# Nanobody variants against the type IV secretion protein Rhs

The target is the type IV secretion protein Rhs from Pseudomonadota.

Target sequence: MEKPTVENAELKNLIDDLYRPNAKVGSGSTADAVRYELSTGEKVGGRGHIQKAEQYSESLQRWLNKNPSASPGDRAAAENVLKDLQRALRGE

Starting nanobody, numbered sequentially along the chain: EVQLLESGGGEVQPGGSLRLSCAASGFTVSEARLSWYRQAPGKQREWVSVILTSGTTDYAESVKGRFTISRDNAKNTLYLQMSSLRAEDTAVYYCTSLTRVSPSSDRYRLYWGQGTLVTVKP

Computed backbone of the complex, before any changes:
Amino acid sequence: MEKPTVENAELKNLIDDLYRPNAKVGSGSTADAVRYELSTGEKVGGRGHIQKAEQYSESLQRWLNKNPSASPGDRAAAENVLKDLQRALRGE
Amino acid sequence: EVQLLESGGGEVQPGGSLRLSCAASGFTVSEARLSWYRQAPGKQREWVSVILTSGTTDYAESVKGRFTISRDNAKNTLYLQMSSLRAEDTAVYYCTSLTRVSPSSDRYRLYWGQGTLVTVKP
């Protein structure tokens, strides 16, 4: 999934942490690094991304629960990134 | 060696209930991300439900309110309680585990069971 643009500062920090500016694998996302690791056994940048993906999935869910009145664009971006991480973690 | 063995499938009338079990060995269920998948004849596999290491659960929209995922850490077993079954729930059901290759490894792998058949009579 390509990196979305968001307005909320906390959400932006979470999303910025999940995307690399100079992508080597896919969109440069943590989700694509998980997909690469599970399909090949090789780690992107020499580091595992499974635990990061789990931790950030929880952080995104917490942000969504705390911000029911955030903009529809920000909420959609958070939900879509969360779904992307969850799909990667189940091998999709 | 990680192994997953599903059981509890069978035939049931519409509106009926079944409980599927997935006996795990080679890892501790409380330390894994565990899921159920299903595959109906001629269709792609679809995700059904997940339980996280934290105990947080989630479900596909098509099964919300009818299916409950749970685990019993003492028996090292994952469950899927299915109720209000419909013909479209007919499928082979698979459990999956995302867990470390070994306790000391930082490498993860996605493991699959062999499946158990659920048939909901029309």

All structures and binding effects described here are computed predictions, not measurements.

## CDR3 and the surface around target Ile50

Design 1 introduces p.Arg107Glu/p.Tyr108Ala into the starting nanobody, the initial template. In the binder's CDR3 loop, Arg107 grazes target Gly41 and Tyr108 rests against target Ile50. The double mutation is predicted to weaken binding greatly. No reliable complex emerges, and the effect of reversing a charge cannot be separated from that of removing a ring.

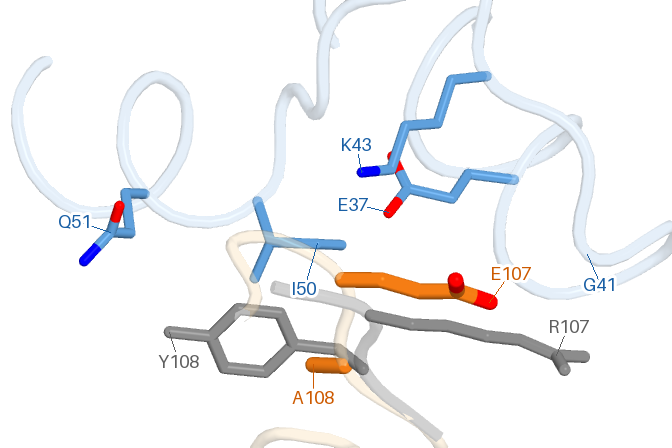
p.Arg107Glu/p.Tyr108Ala is laid onto the template pose, with old side chains in gray, new ones in orange, and target Glu37, Gly41, Lys43, Ile50 and Gln51 in blue. Each close-up shows one of several predicted models, with close polar atoms joined by dashes; only those that persist from model to model count as bonds in the text.

Design 2 changes only the binder tyrosine that lies on target Ile50, through p.Tyr108Val. Against the target, this makes for a far worse predicted binder, with no dependable pose. Valine is hydrophobic, but its short, branched side chain probably cannot cover the same surface.

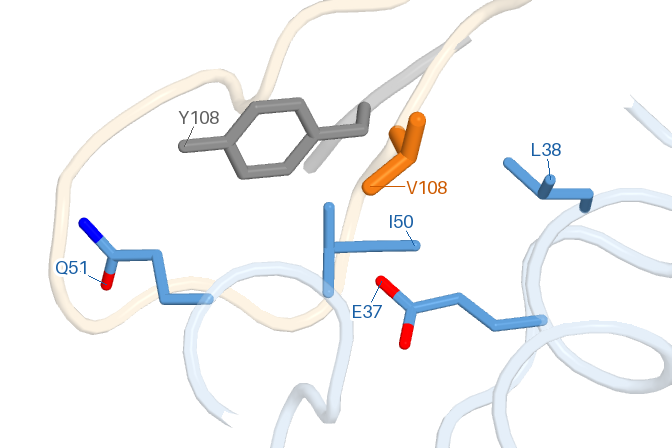
p.Tyr108Val is overlaid on the template pose beside target Glu37, Leu38, Ile50 and Gln51.

In design 3, p.Tyr108Arg puts a long, positively charged side chain in place of the ring on target Ile50. The mutation is predicted to be highly detrimental to binding. The binder cannot be placed with confidence, which suggests that length does not substitute for tyrosine's shape and chemistry.

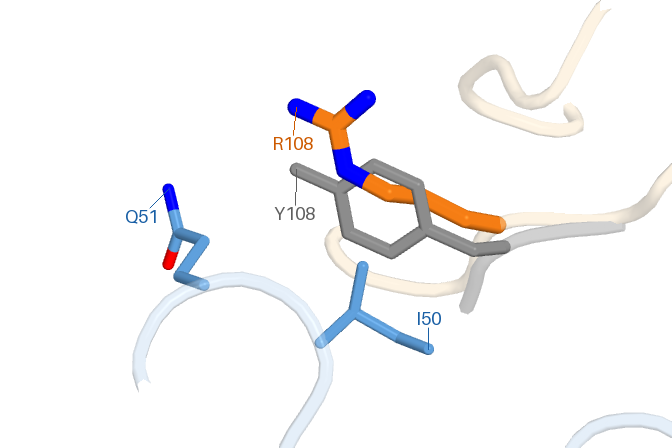
p.Tyr108Arg is shown on the template pose with target Ile50 and Gln51.

Design 4, p.Arg107Ser/p.Arg109Asn, replaces the binder arginines flanking the tyrosine, which only brush target Gly41 and Leu38, respectively. If both mutations are applied, binding is expected to go down sharply. No trustworthy pose results, and such faint original contacts do not explain the loss. One or both arginines may support the loop or complement the target's acidic surface.

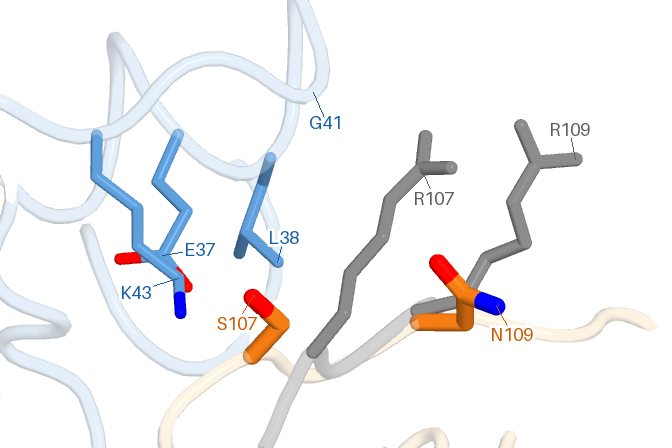
p.Arg107Ser/p.Arg109Asn is laid onto the template pose near target Glu37, Leu38, Gly41 and Lys43.

Design 5 carries p.Tyr108Phe, which keeps the ring that meets target Ile50 and removes its hydroxyl. This conservative mutation in the binder greatly weakens predicted binding, leaving the docking uncertain. An aromatic ring alone appears insufficient. The hydroxyl may help organize the loop, although the contact with target Ile50 does not reveal its role.

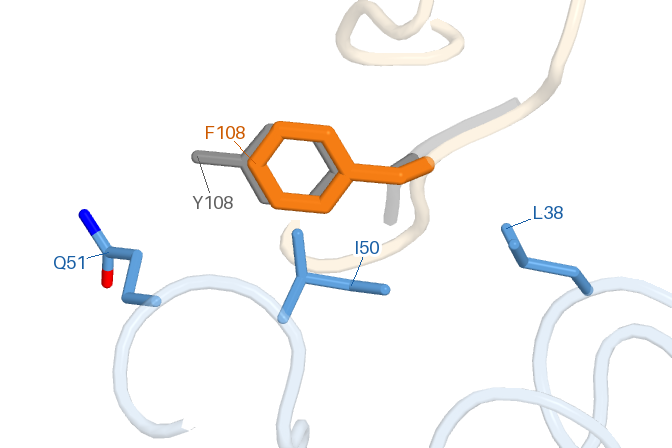
p.Tyr108Phe is overlaid on the template pose with target Leu38, Ile50 and Gln51.

## CDR3 and the neighboring loops

Design 6 combines CDR2 and CDR3 mutations in p.Ser54Phe/p.Arg107Lys. Binder Ser54 makes marginal contact with target Glu58, as binder Arg107 does with target Gly41. The pair makes for a much worse predicted binder, without a convincing bound arrangement. Phenylalanine may be too bulky beside the glutamate, or lysine may be a poor stand-in for arginine despite sharing its charge.

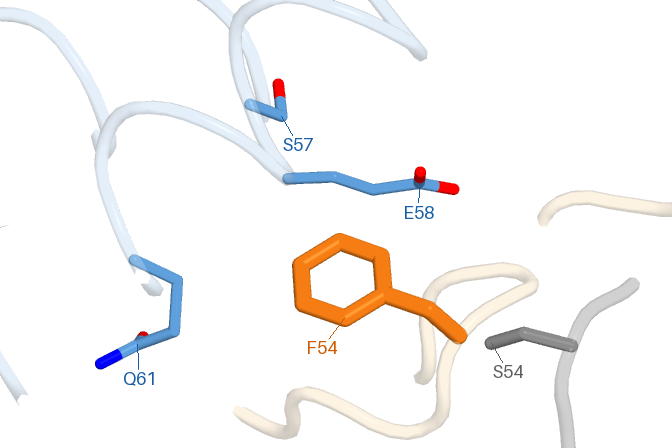
The p.Ser54Phe site is shown with target Ser57, Glu58 and Gln61.

Design 7 is p.Arg33Leu/p.Tyr108Thr. Binder Arg33, in CDR1, forms a salt bridge with target Glu54 and leans on target Leu89, while binder Tyr108 meets target Ile50. Together, the mutations are predicted to be severely detrimental, and no reliable pose is found. Leucine cannot form the salt bridge and threonine lacks the ring, so either could account for the decline.

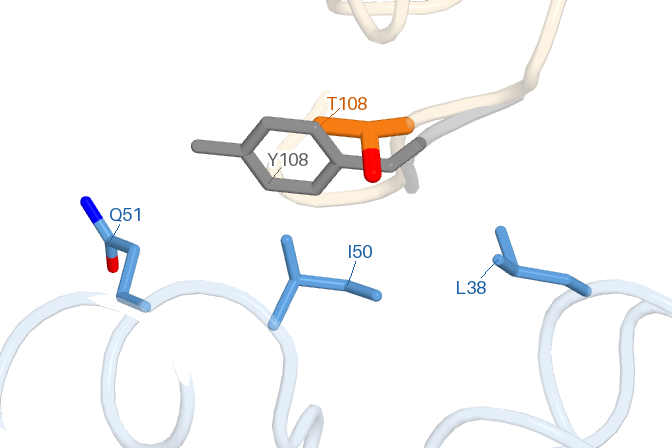
p.Tyr108Thr is laid onto the template pose beside target Leu38, Ile50 and Gln51.

Design 8, p.Tyr108Leu/p.Leu110Trp, alters the binder's contact with target Ile50 and a CDR3 leucine that just reaches target Arg90 and Gly91. With these mutations, binding is expected to fall steeply. The new contacts cannot be assigned. Losing the tyrosine may be enough to explain the result, so the effect of the tryptophan remains unknown.

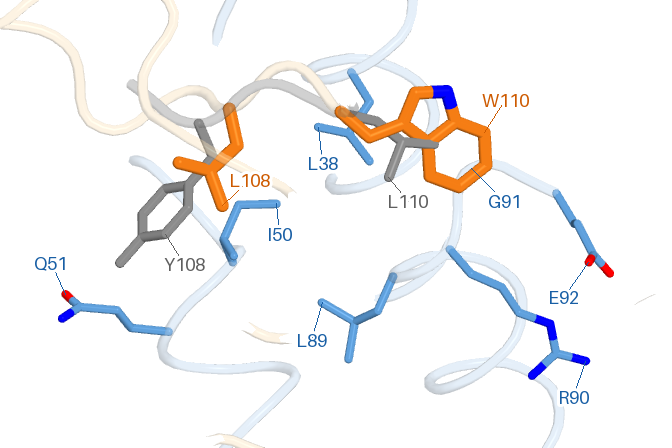
p.Tyr108Leu/p.Leu110Trp is overlaid on the template pose with target Leu38, Ile50, Leu89, Arg90 and Gly91.

In design 9, p.Arg107Lys/p.Tyr108Ile replaces the binder residues that skim target Gly41 and press on target Ile50. This CDR3 pair is predicted to weaken binding greatly, and the bound geometry is unresolved. Isoleucine plausibly shares valine's shortcomings, though the lysine may contribute. The starting nanobody remains the template.

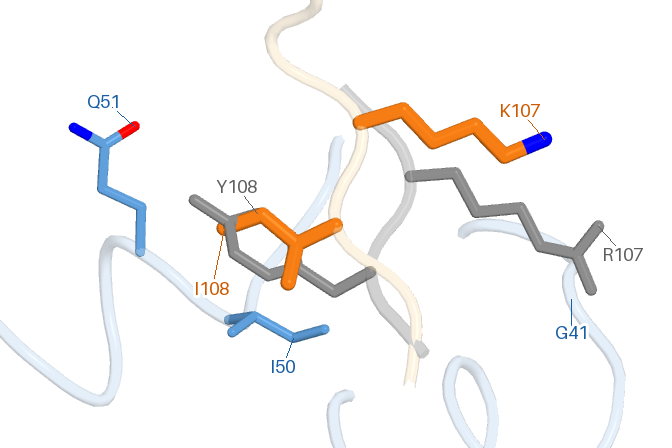
p.Arg107Lys/p.Tyr108Ile is shown with target Gly41, Ile50 and Gln51.

## Binder positions 58 and 98 along the target helices

Design 10 introduces p.Asp58Trp in CDR2, where the binder's aspartate scarcely reaches target Gln86. Against the target, this makes for a far better predicted binder, which becomes the template. Binder Trp58 lies against target Ser57, Gln86 and Leu89, and binder Leu52 gains contact with target Glu54. The broad indole ring probably covers helical surface that aspartate leaves open. Removing a negative charge near the target's glutamates may also help.

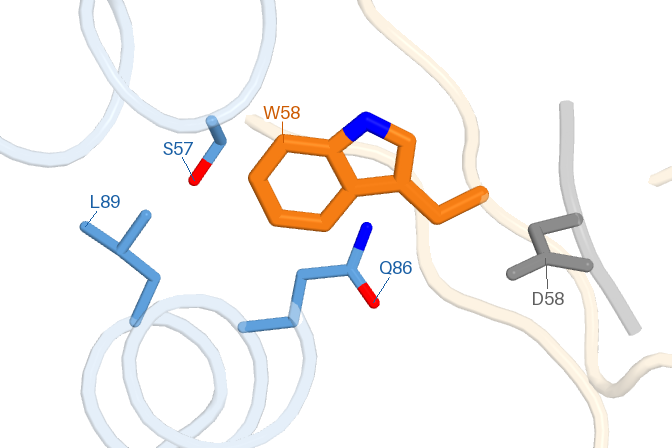
p.Asp58Trp is shown with target Ser57, Gln86 and Leu89.

Design 11 applies p.Trp58Tyr to the new template, exchanging the indole on target Ser57, Gln86 and Leu89 for a phenol. The mutation is predicted to be strongly detrimental, with no well-defined complex. A single ring may be unable to span the patch that tryptophan covers.

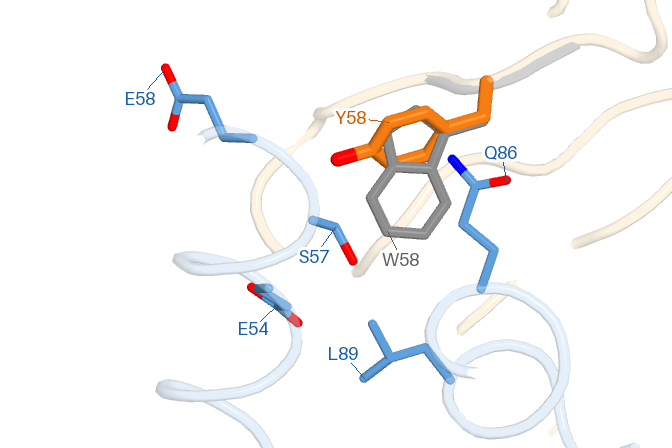
p.Trp58Tyr is laid onto the template pose with target Glu54, Ser57, Glu58, Gln86 and Leu89.

Design 12, p.Leu98Trp, enlarges a CDR3 residue that sits against target Arg90 and Gly91 in the current template. If it is applied, binding is expected to go down sharply. The binder has no dependable placement, possibly because an indole crowds a space suited to leucine.

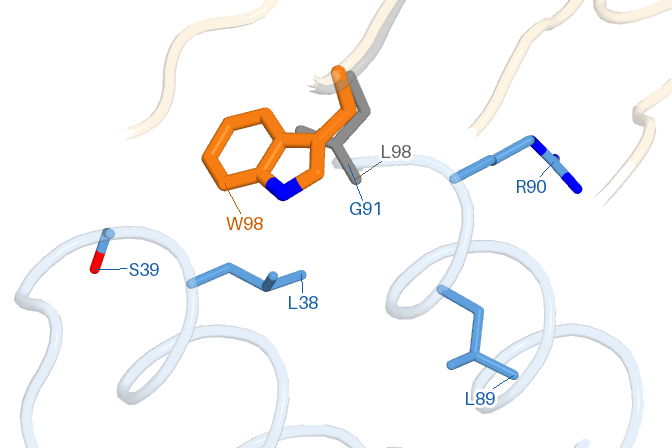
p.Leu98Trp is overlaid on the template pose near target Leu38, Ser39, Leu89, Arg90 and Gly91.

Design 13 carries p.Leu98Tyr/p.Arg107Asn. Binder Leu98 contacts target Arg90 and Gly91, and binder Arg107 rests on target Thr40 in this template. These CDR3 mutations greatly weaken predicted binding and yield no credible pose. Crowding by an aromatic ring would fit both substitutions at binder position 98, but the loss of arginine could matter too.

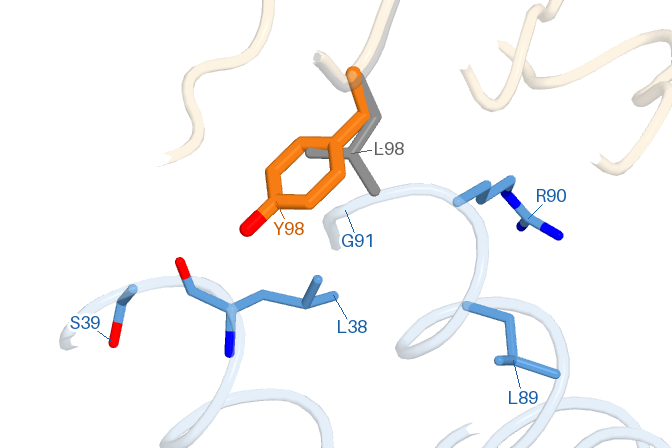
p.Leu98Tyr is shown on the template pose with target Leu38, Ser39, Leu89, Arg90 and Gly91.

In design 14, p.Trp58Leu substitutes an aliphatic side chain for the rings lying on target Ser57, Gln86 and Leu89. This makes for a much worse predicted binder whose orientation is uncertain. Hydrophobicity alone seems inadequate without tryptophan's wide, flat face.

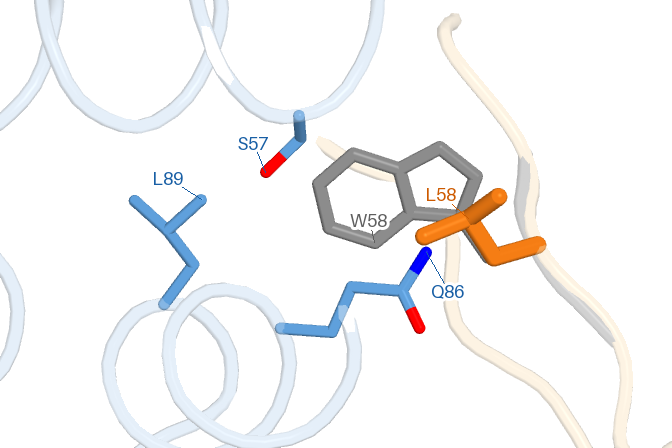
p.Trp58Leu is laid onto the template pose beside target Ser57, Gln86 and Leu89.

Design 15, p.Trp58Asn, offers a small amide to the same three target residues. Applied to this binder, it is predicted to be highly detrimental, and no reliable complex forms. Although asparagine could in principle hydrogen-bond to serine or glutamine, it probably supplies too little reach and surface.

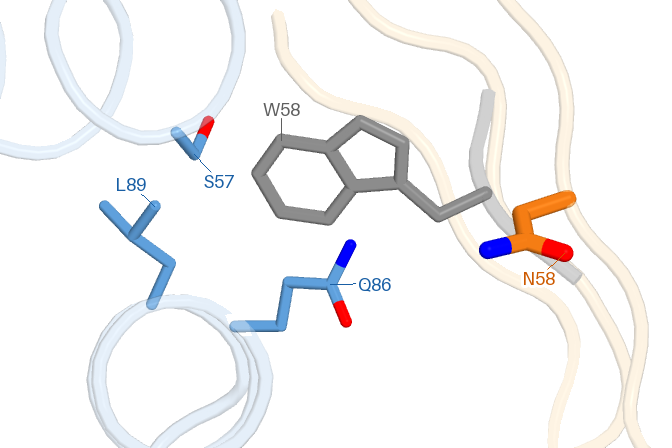
p.Trp58Asn is shown with target Ser57, Gln86 and Leu89.

## Contacts around target Gly41 and Glu54

Design 16 introduces p.Asp106Gln/p.Arg107His in CDR3, where binder Asp106 lies against target Gly41 and binder Arg107 against target Thr40. With both mutations, binding is expected to go down, so design 10 stays the template. Binder Gln106 and His107 preserve those contacts, and the histidine adds a hydrogen bond to the backbone of target Thr40. The contacts therefore do not explain the decline, which may reflect the loss of one or both charges.

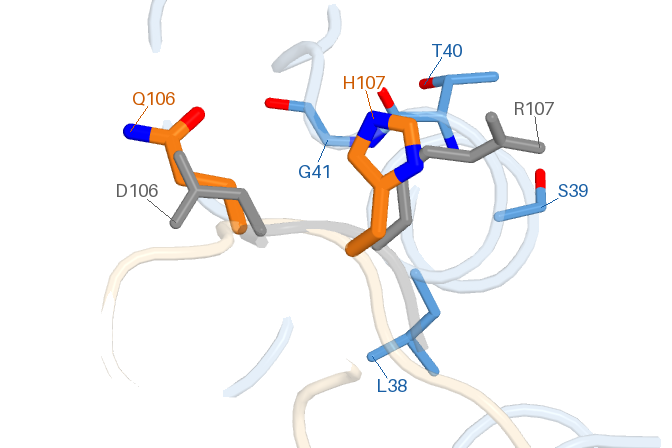
p.Asp106Gln/p.Arg107His is shown with target Leu38, Ser39, Thr40 and Gly41.

Design 17 is p.Leu52Ile/p.Leu110Val. Binder Leu52, in CDR2, rests on target Glu54, while binder Leu110 grazes target Arg90 and Gly91. This pair of aliphatic mutations is predicted to strengthen binding, and both are carried forward. Binder Ile52 reaches target Glu58 as well as Glu54, binder Val110 lightly touches target Leu38, Arg90 and Gly91, and binder Arg107 gains contact with target Gly41. Isoleucine's branching may fit the glutamates' methylene groups better, but neither mutation is tested alone.

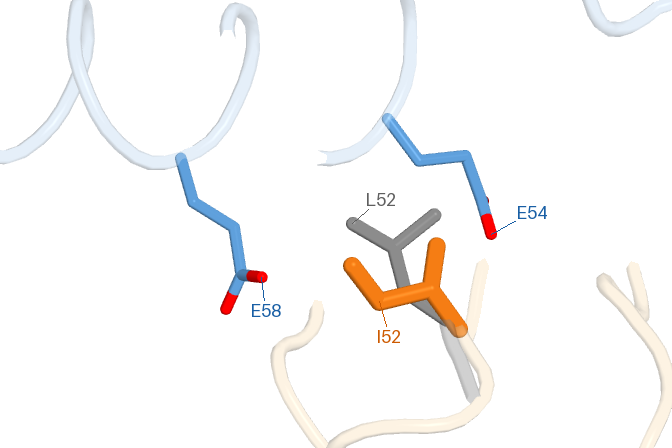
p.Leu52Ile is shown with target Glu54 and Glu58, with the earlier binder laid onto the new pose.

## The whole interface

Design 17 is the best overall. It differs from the start by p.Leu52Ile/p.Asp58Trp/p.Leu110Val and is predicted to bind far better, through a confidently modelled interface.

Final sequence: EVQLLESGGGEVQPGGSLRLSCAASGFTVSEARLSWYRQAPGKQREWVSVIITSGTTWYAESVKGRFTISRDNAKNTLYLQMSSLRAEDTAVYYCTSLTRVSPSSDRYRVYWGQGTLVTVKP

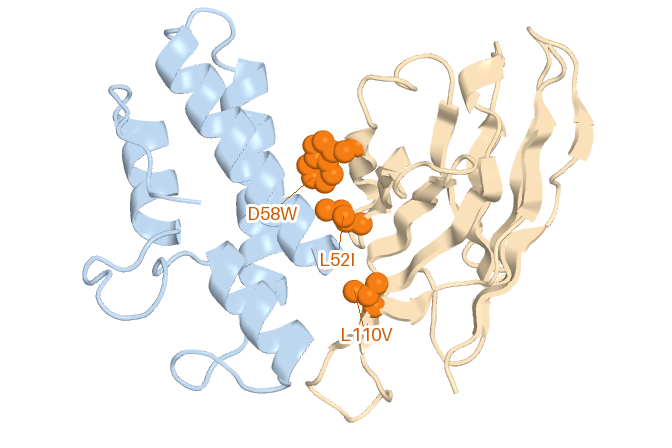
The final complex shows the target in pale blue and the binder in pale orange, with the side chains changed by p.Leu52Ile/p.Asp58Trp/p.Leu110Val as orange spheres.

The predictions favor tryptophan at binder position 58, the only gain traced to a single mutation. In the final model it covers target Ser57, Glu58, Gln61 and Gln86 and hydrogen-bonds to that Gln61. The rest of CDR2 pairs a branched aliphatic residue, Ile52, lying on target Glu54 and Glu58, with small hydroxyl-bearing residues, Ser54 and Thr56, that hydrogen-bond to target Glu58.

In CDR3, the predictions favor tyrosine specifically at position 108, against target Ile50, and a medium-sized aliphatic side chain at position 98, where leucine finally nestles among target Leu38, Ile50 and Leu89. They also favor keeping binder Arg33 and Asp106, salt-bridged to target Glu54 and Lys43, respectively, along with binder Arg107 and Arg109, although all four are changed only in double mutations. The binder's framework aromatics Tyr37 and Trp47, never varied, lie against target Arg90, and the tyrosine hydrogen-bonds to target Arg90 and Glu92.

The predictions argue against smaller side chains at binder position 58, bulky aromatics at 98, removal of the CDR3 charges, and replacement of Tyr108, even by phenylalanine.